# Fitting a helical minibinder to a NIPSNAP domain

Exposed tryptophans offer a binder broad, greasy surfaces, but charged neighbours are costly to bury without a partner. This site on a NIPSNAP domain-containing protein from Mycobacteriales presented both, flanked by strands and a terminal loop. An 89-residue minibinder met that mixed surface with its first and fourth helices. Every structure and binding outcome here was predicted from a model of the interface, not measured.

Target sequence: MADQRIHIVDRVTTEPGRGRAFADAYLSDYVPQAVRTGMTLDRVLVSPPVWLEDDGNTVTAIWTVSGHEQWWQTAIARRFDAGFADFWDRVEPMVAQRSRSMAATAESVEDLCRV

Starting binder: STLAEKKAEDAKDLIEELLLFLVILAKKAHAMGEKDVKEKIMEFFAAYEKGDKERIIEVLEEIADMMEPIDKTLADYLRSLVKLLKKLQ

Each design was made from the best design so far, initially the starting binder, and compared with it.

## The helical face and its borders

Under D13L and Y77V, predicted affinity for the target went down, and the pair was dropped. Binder Asp13, in helix 1, had rested against target Ser99 and Arg100 and hydrogen-bonded to the Arg100 backbone. Binder Tyr77, in helix 4, had covered target Ala75, Ile76, Arg79 and Phe80. A leucine side chain cannot make that bond, and valine spans far less than tyrosine. Either loss could have mattered, but the variant could not be placed reliably on the target.

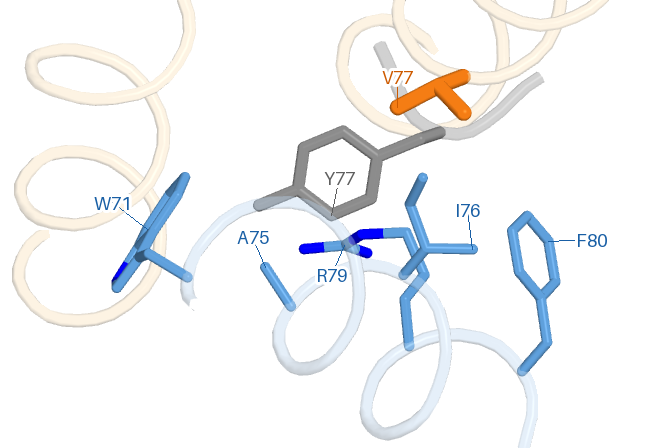
Y77V beside target Ala75, Ile76, Arg79 and Phe80, with the old side chain gray, the new one orange and target residues blue. Dashes in these pictures mark polar contacts in a single prediction; only those that persist from model to model count as bonds in the text.

According to the structural model, E17L with K27M greatly decreased binding, and neither was kept. In helix 1, binder Glu17 had touched target Trp71 and formed a salt bridge with target Arg79. Binder Lys27 had lain against target His68, Arg114 and Val115, hydrogen-bonding to the backbone of Leu112 and Arg114. The new arrangement was uncertain, but nonpolar side chains presumably forfeited these polar links.

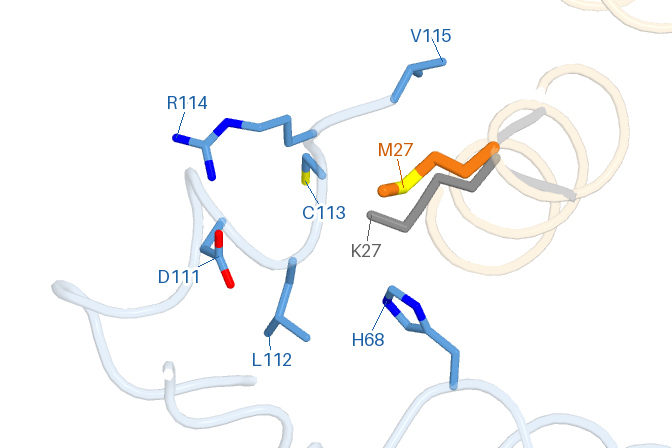
K27M, overlaid on the earlier design's pose, near target His68 and Asp111 through Val115.

With I24N and Y77M, the modelled association seemed to deteriorate sharply, so the starting binder stayed. Its Ile24 had nestled against target His68, Trp71 and Trp72. Polar asparagine probably suited those rings poorly, while methionine lacked the flat face of binder Tyr77. No dependable structure emerged, and the two effects could not be separated.

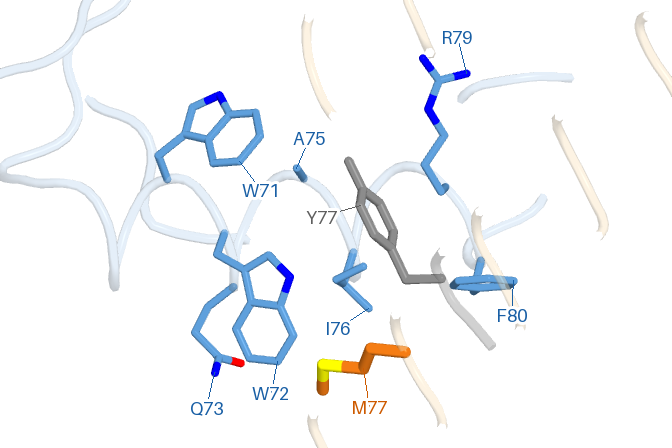
Y77M near target Ala75, Ile76, Arg79 and Phe80.

## The strands and the rim

Relative to the best design so far, D13W seemed to leave predicted complex formation unaffected, and it was not adopted. The tryptophan gave up the hydrogen bond to target Arg100 but spread across target Ile8, Arg100, Ser101 and Met102. Broader packing may have repaid the lost bond.

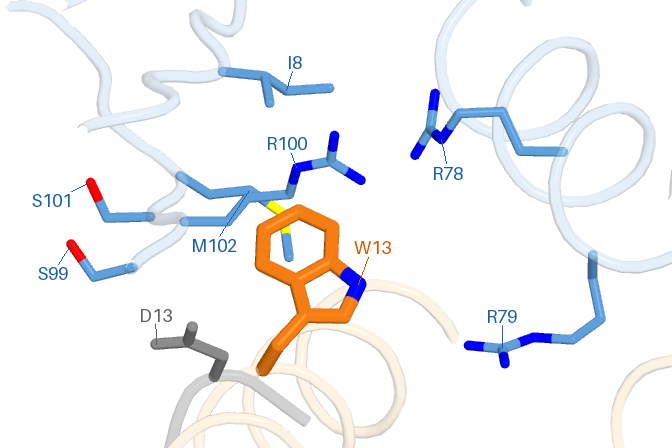
D13W among target Ile8, Ser99, Arg100, Ser101 and Met102.

The L84Y variant was predicted to bind about as well as the best design so far and was set aside. Both side chains, projecting from binder helix 4, only grazed target Arg79, so the extra bulk apparently found little use.

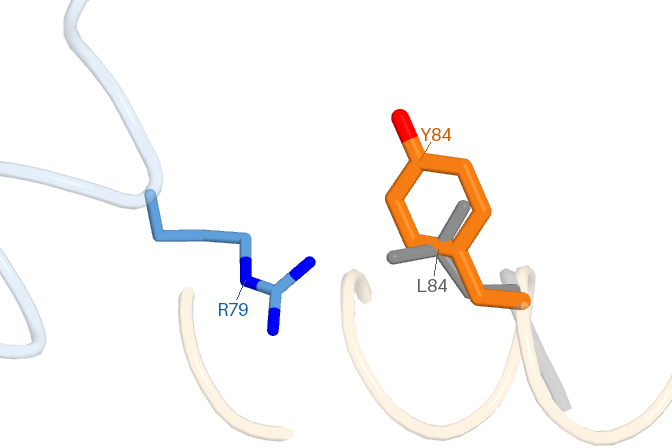
L84Y beside target Arg79.

E9F with D13P weakened computed binding, and both were discarded. Binder Glu9 had brushed target Gln97, whereas phenylalanine found no lasting partner. Binder Pro13 still met target Ser99 and Arg100 but lacked the hydrogen bond. Proline may also have strained helix 1, though neither replacement was tested alone.

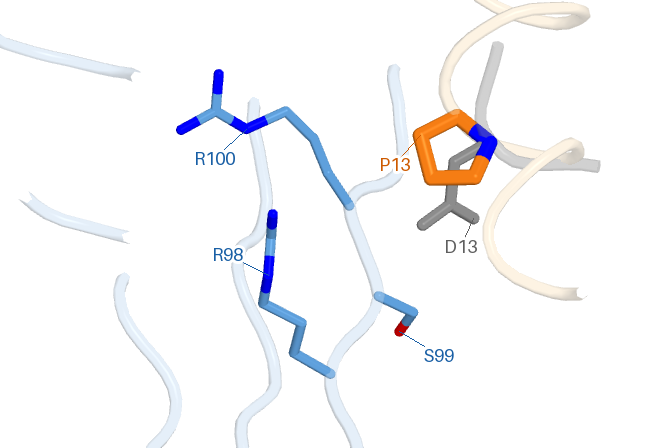
D13P alongside target Arg98, Ser99 and Arg100.

Under E9Q, predicted affinity went up, making this the best design so far. Binder Gln9 settled against target Ser99, where glutamate had merely skimmed target Gln97. Binder Ser1 also gained a hydrogen bond to the backbone of target Ala96, and binder Leu84 closed on target Arg79. A neutral but still polar amide may have lain more comfortably along the strand.

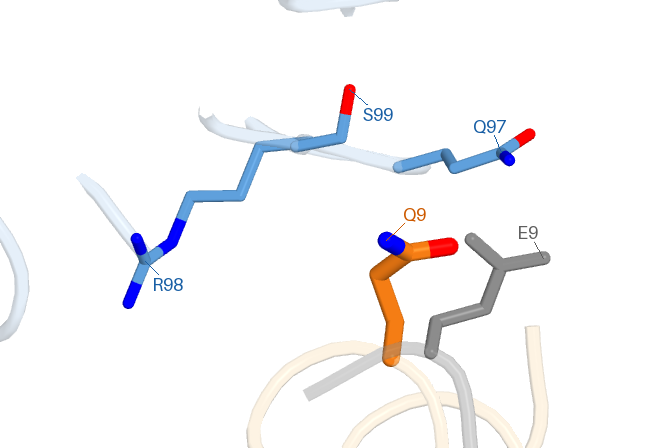
E9Q alongside target Gln97, Arg98 and Ser99.

According to the model, A26R increased binding, and it was carried forward with E9Q. Binder Ala26, in helix 1, had scarcely reached Val115 at the end of the target chain, while arginine lay against it. The likely benefit was reach, since arginine carries a hydrocarbon stalk beneath its charged tip.

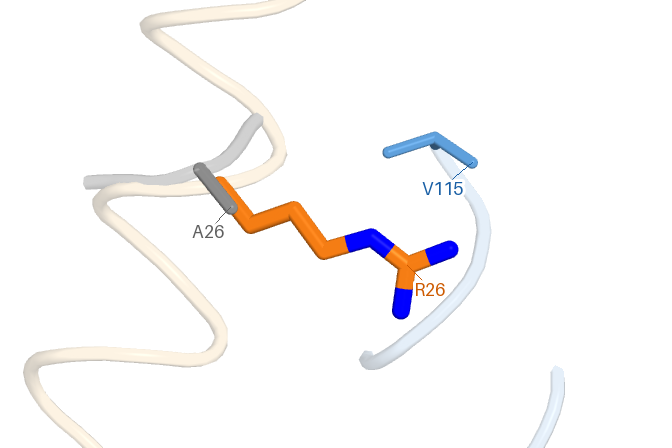
A26R beside target Val115.

## Around the target's tryptophans and Arg79

With T73I, the modelled association seemed to hold, and threonine was retained. Either side chain at this helix 4 position contacted target Ile76. Threonine's methyl group perhaps already supplied what that contact needed.

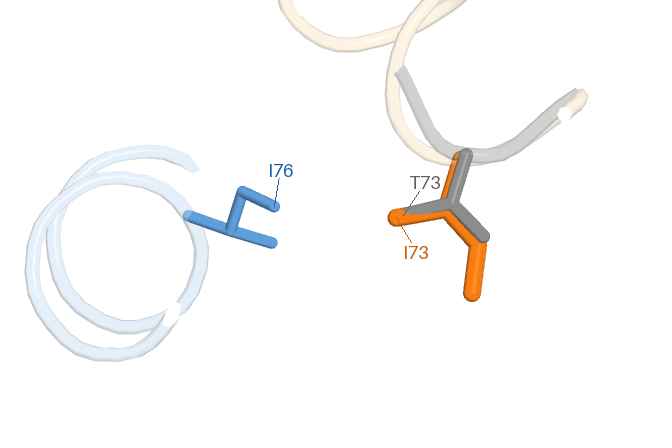
T73I next to target Ile76.

Relative to the best design so far, F21K seemed to strongly disfavor complex formation in the model, and it was rejected. Binder Phe21, in helix 1, had pressed against target Trp71 and Trp72. Lysine still touched both, but a flexible, charged chain was probably a poor substitute for an aromatic ring. New salt bridges elsewhere did not rescue the design, which also lost contacts with target Ala96, Ser99 and Met102.

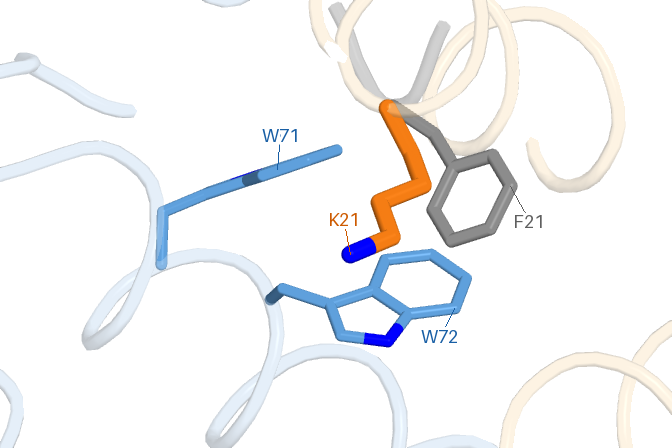
F21K against target Trp71 and Trp72.

The L84D variant was a better predicted binder and became the best design so far. Binder Leu84 had simply leaned on target Arg79, whereas aspartate formed a salt bridge with it, and binder Ser80 added a hydrogen bond. Salt bridges from binder Glu17 to target Arg79 and from binder Lys28 to target Glu69 disappeared. Even so, charge pairing apparently offered something that neither leucine nor tyrosine had.

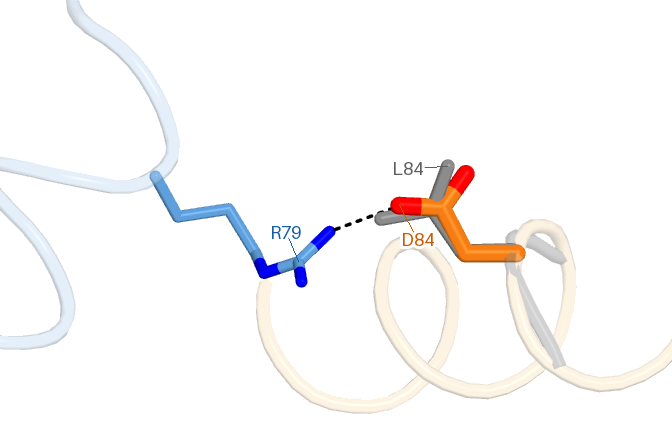
L84D beside target Arg79.

L25E left computed binding essentially unchanged and was not kept. Binder Leu25 had touched target Trp72, while glutamate made no persistent contact. This helix 1 position probably lay at the dispensable edge of the aromatic patch.

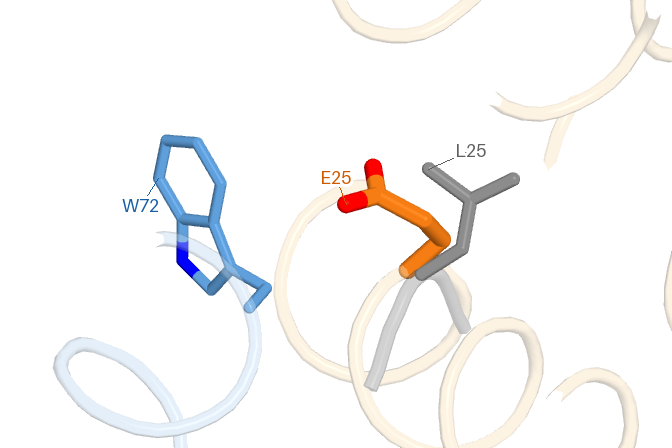
L25E near target Trp72.

Under D10Q and L81G, predicted affinity rose, and both were carried forward. Binder Gln10 lightly touched target Arg98, where aspartate had lacked a stable partner, and binder Gly81 surrendered most of leucine's contact with target Arg79. Meanwhile, binder Glu17 regained its salt bridge to that arginine, and binder Lys6 engaged target Glu92 and the backbone of Val95. These indirect gains may explain the result, but neither replacement could be credited alone.

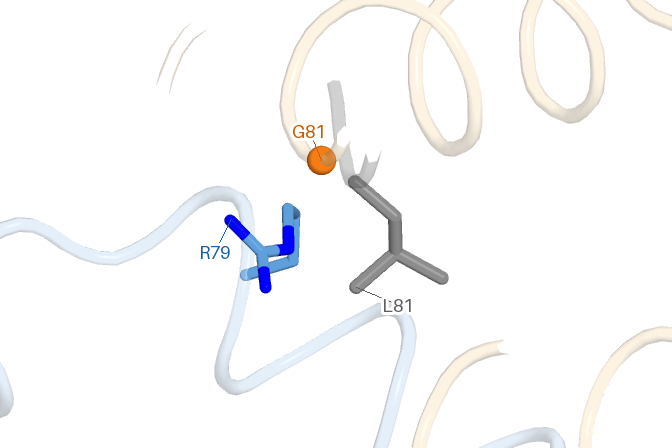
L81G near target Arg79.

According to the model, L74T increased binding, and it joined the best design so far. The smaller threonine in helix 4 largely withdrew from target Trp72, while binder Thr73 and Ser80 picked up contacts with target Ile76 and Phe80, respectively. The helix may have seated differently, since the local contact alone did not explain the gain.

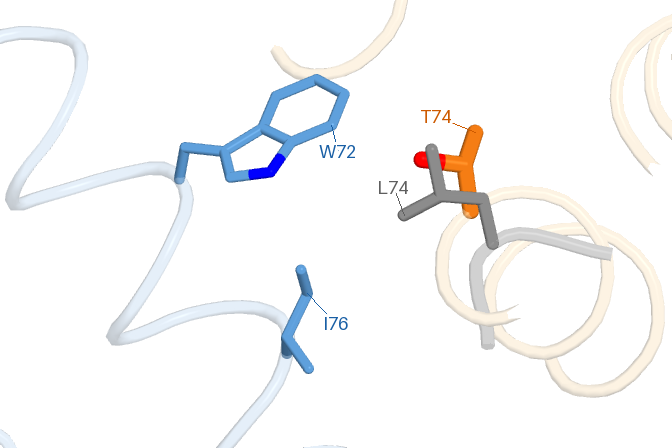
L74T near target Trp72 and Ile76.

## The flanks of the interface

With S1Y and R26V, the predicted association seemed to hold, and neither was adopted. At the binder's tip, Tyr1 traded serine's hydrogen bond to target Gln97 for packing against target Ala96 and Gln97. Binder Val26 hardly reached target Val115 and lost a hydrogen bond that arginine had by then made to the backbone of target Cys113. A gain and a loss may have cancelled.

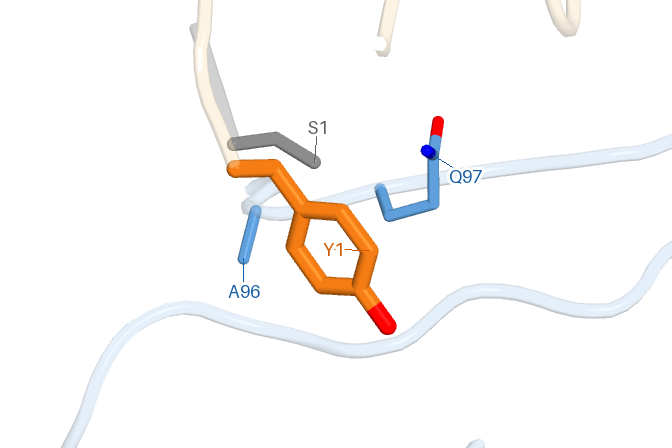
S1Y beside target Ala96 and Gln97.

Relative to the best design so far, L22M seemed to leave modelled complex formation unaffected, so leucine stayed. Neither side chain at this helix 1 position consistently met the target, which probably explained the indifference.

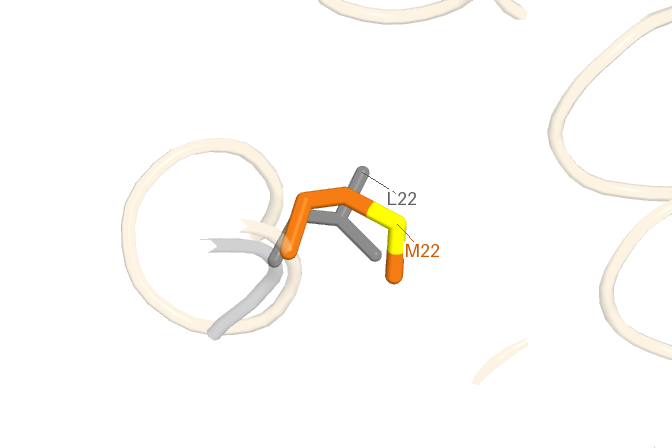
L22M, with no target residue close enough to be drawn.

The variant carrying D13W and V23M was a worse predicted binder and was dropped. Binder Trp13 lay along target Arg98, Ser99 and Arg100 without aspartate's hydrogen bond. Binder Met23 kept valine's contact with target Cys113 but lost Leu112, and binder Leu20 parted from target Ile6. The earlier neutral result for D13W cast suspicion on V23M, although the surrounding sequence and the tryptophan's contacts had both changed.

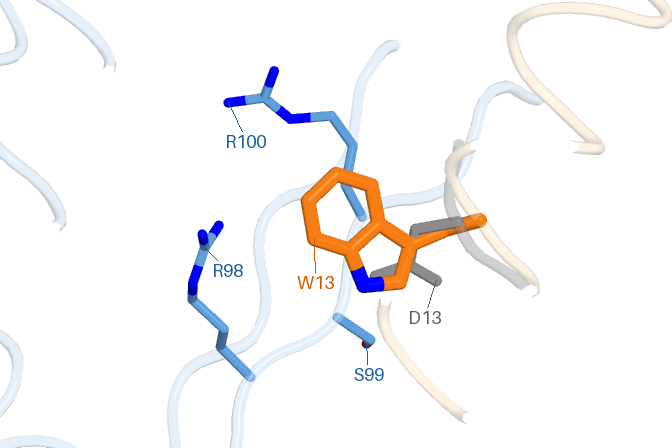
D13W alongside target Arg98, Ser99 and Arg100.

D76P left predicted binding about the same and was not retained. Both residues, in binder helix 4, only skirted target Phe80, and binder Thr73 slipped away from target Ile76. Proline often disturbs helices, but no clear cost appeared here.

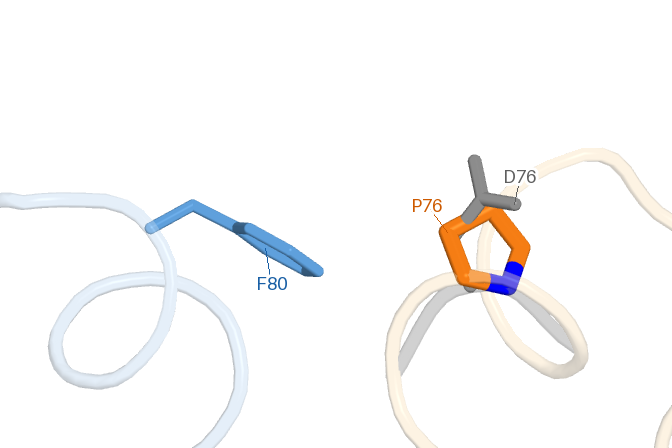
D76P near target Phe80.

## The whole interface

The best design overall combined E9Q, D10Q, A26R, L74T, L81G and L84D. Its complex was modelled with confidence, and its predicted binding was far better than that of the starting binder.

Final binder: STLAEKKAQQAKDLIEELLLFLVILRKKAHAMGEKDVKEKIMEFFAAYEKGDKERIIEVLEEIADMMEPIDKTTADYLRSGVKDLKKLQ

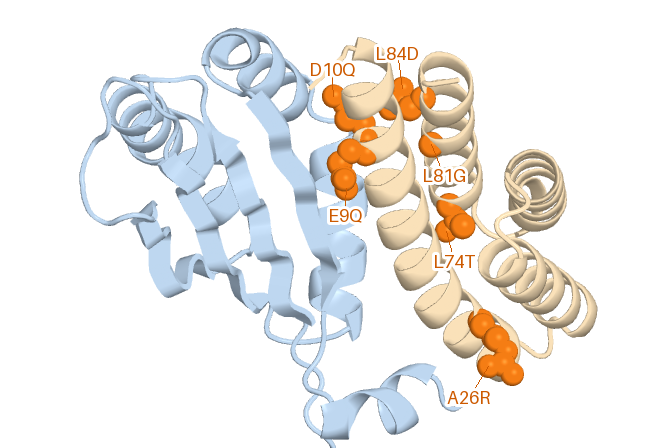
The final complex, with the target pale blue, the binder pale orange and side chains that differ from the start as orange spheres.

For this target, the predictions favored a nonpolar centre, with binder Phe21 and Ile24 against target Trp71 and Trp72, binder Leu20 alongside, and the ring of binder Tyr77 across target Ala75, Ile76, Arg79 and Phe80. Of these binder residues, only Phe21 was tested alone.

Around that centre, they favored polar side chains matched to their neighbours: a neutral amide at binder position 9 by target Ser99, a long arginine at 26 by target Val115, and a carboxylate at 84 facing target Arg79. The best design also preserved the hydrogen bonds of binder Asp13 and Lys27 to the target backbone, along with binder Glu17, which ended up paired with target Arg78. Smaller residues suited binder position 74 and, together with D10Q, position 81.

The predictions argued against lysine at binder position 21, against stripping the charges from 17 and 27 together, and against the paired replacements that removed Tyr77. Extra hydrophobic bulk at binder positions 13, 73 or 84 brought no predicted gain.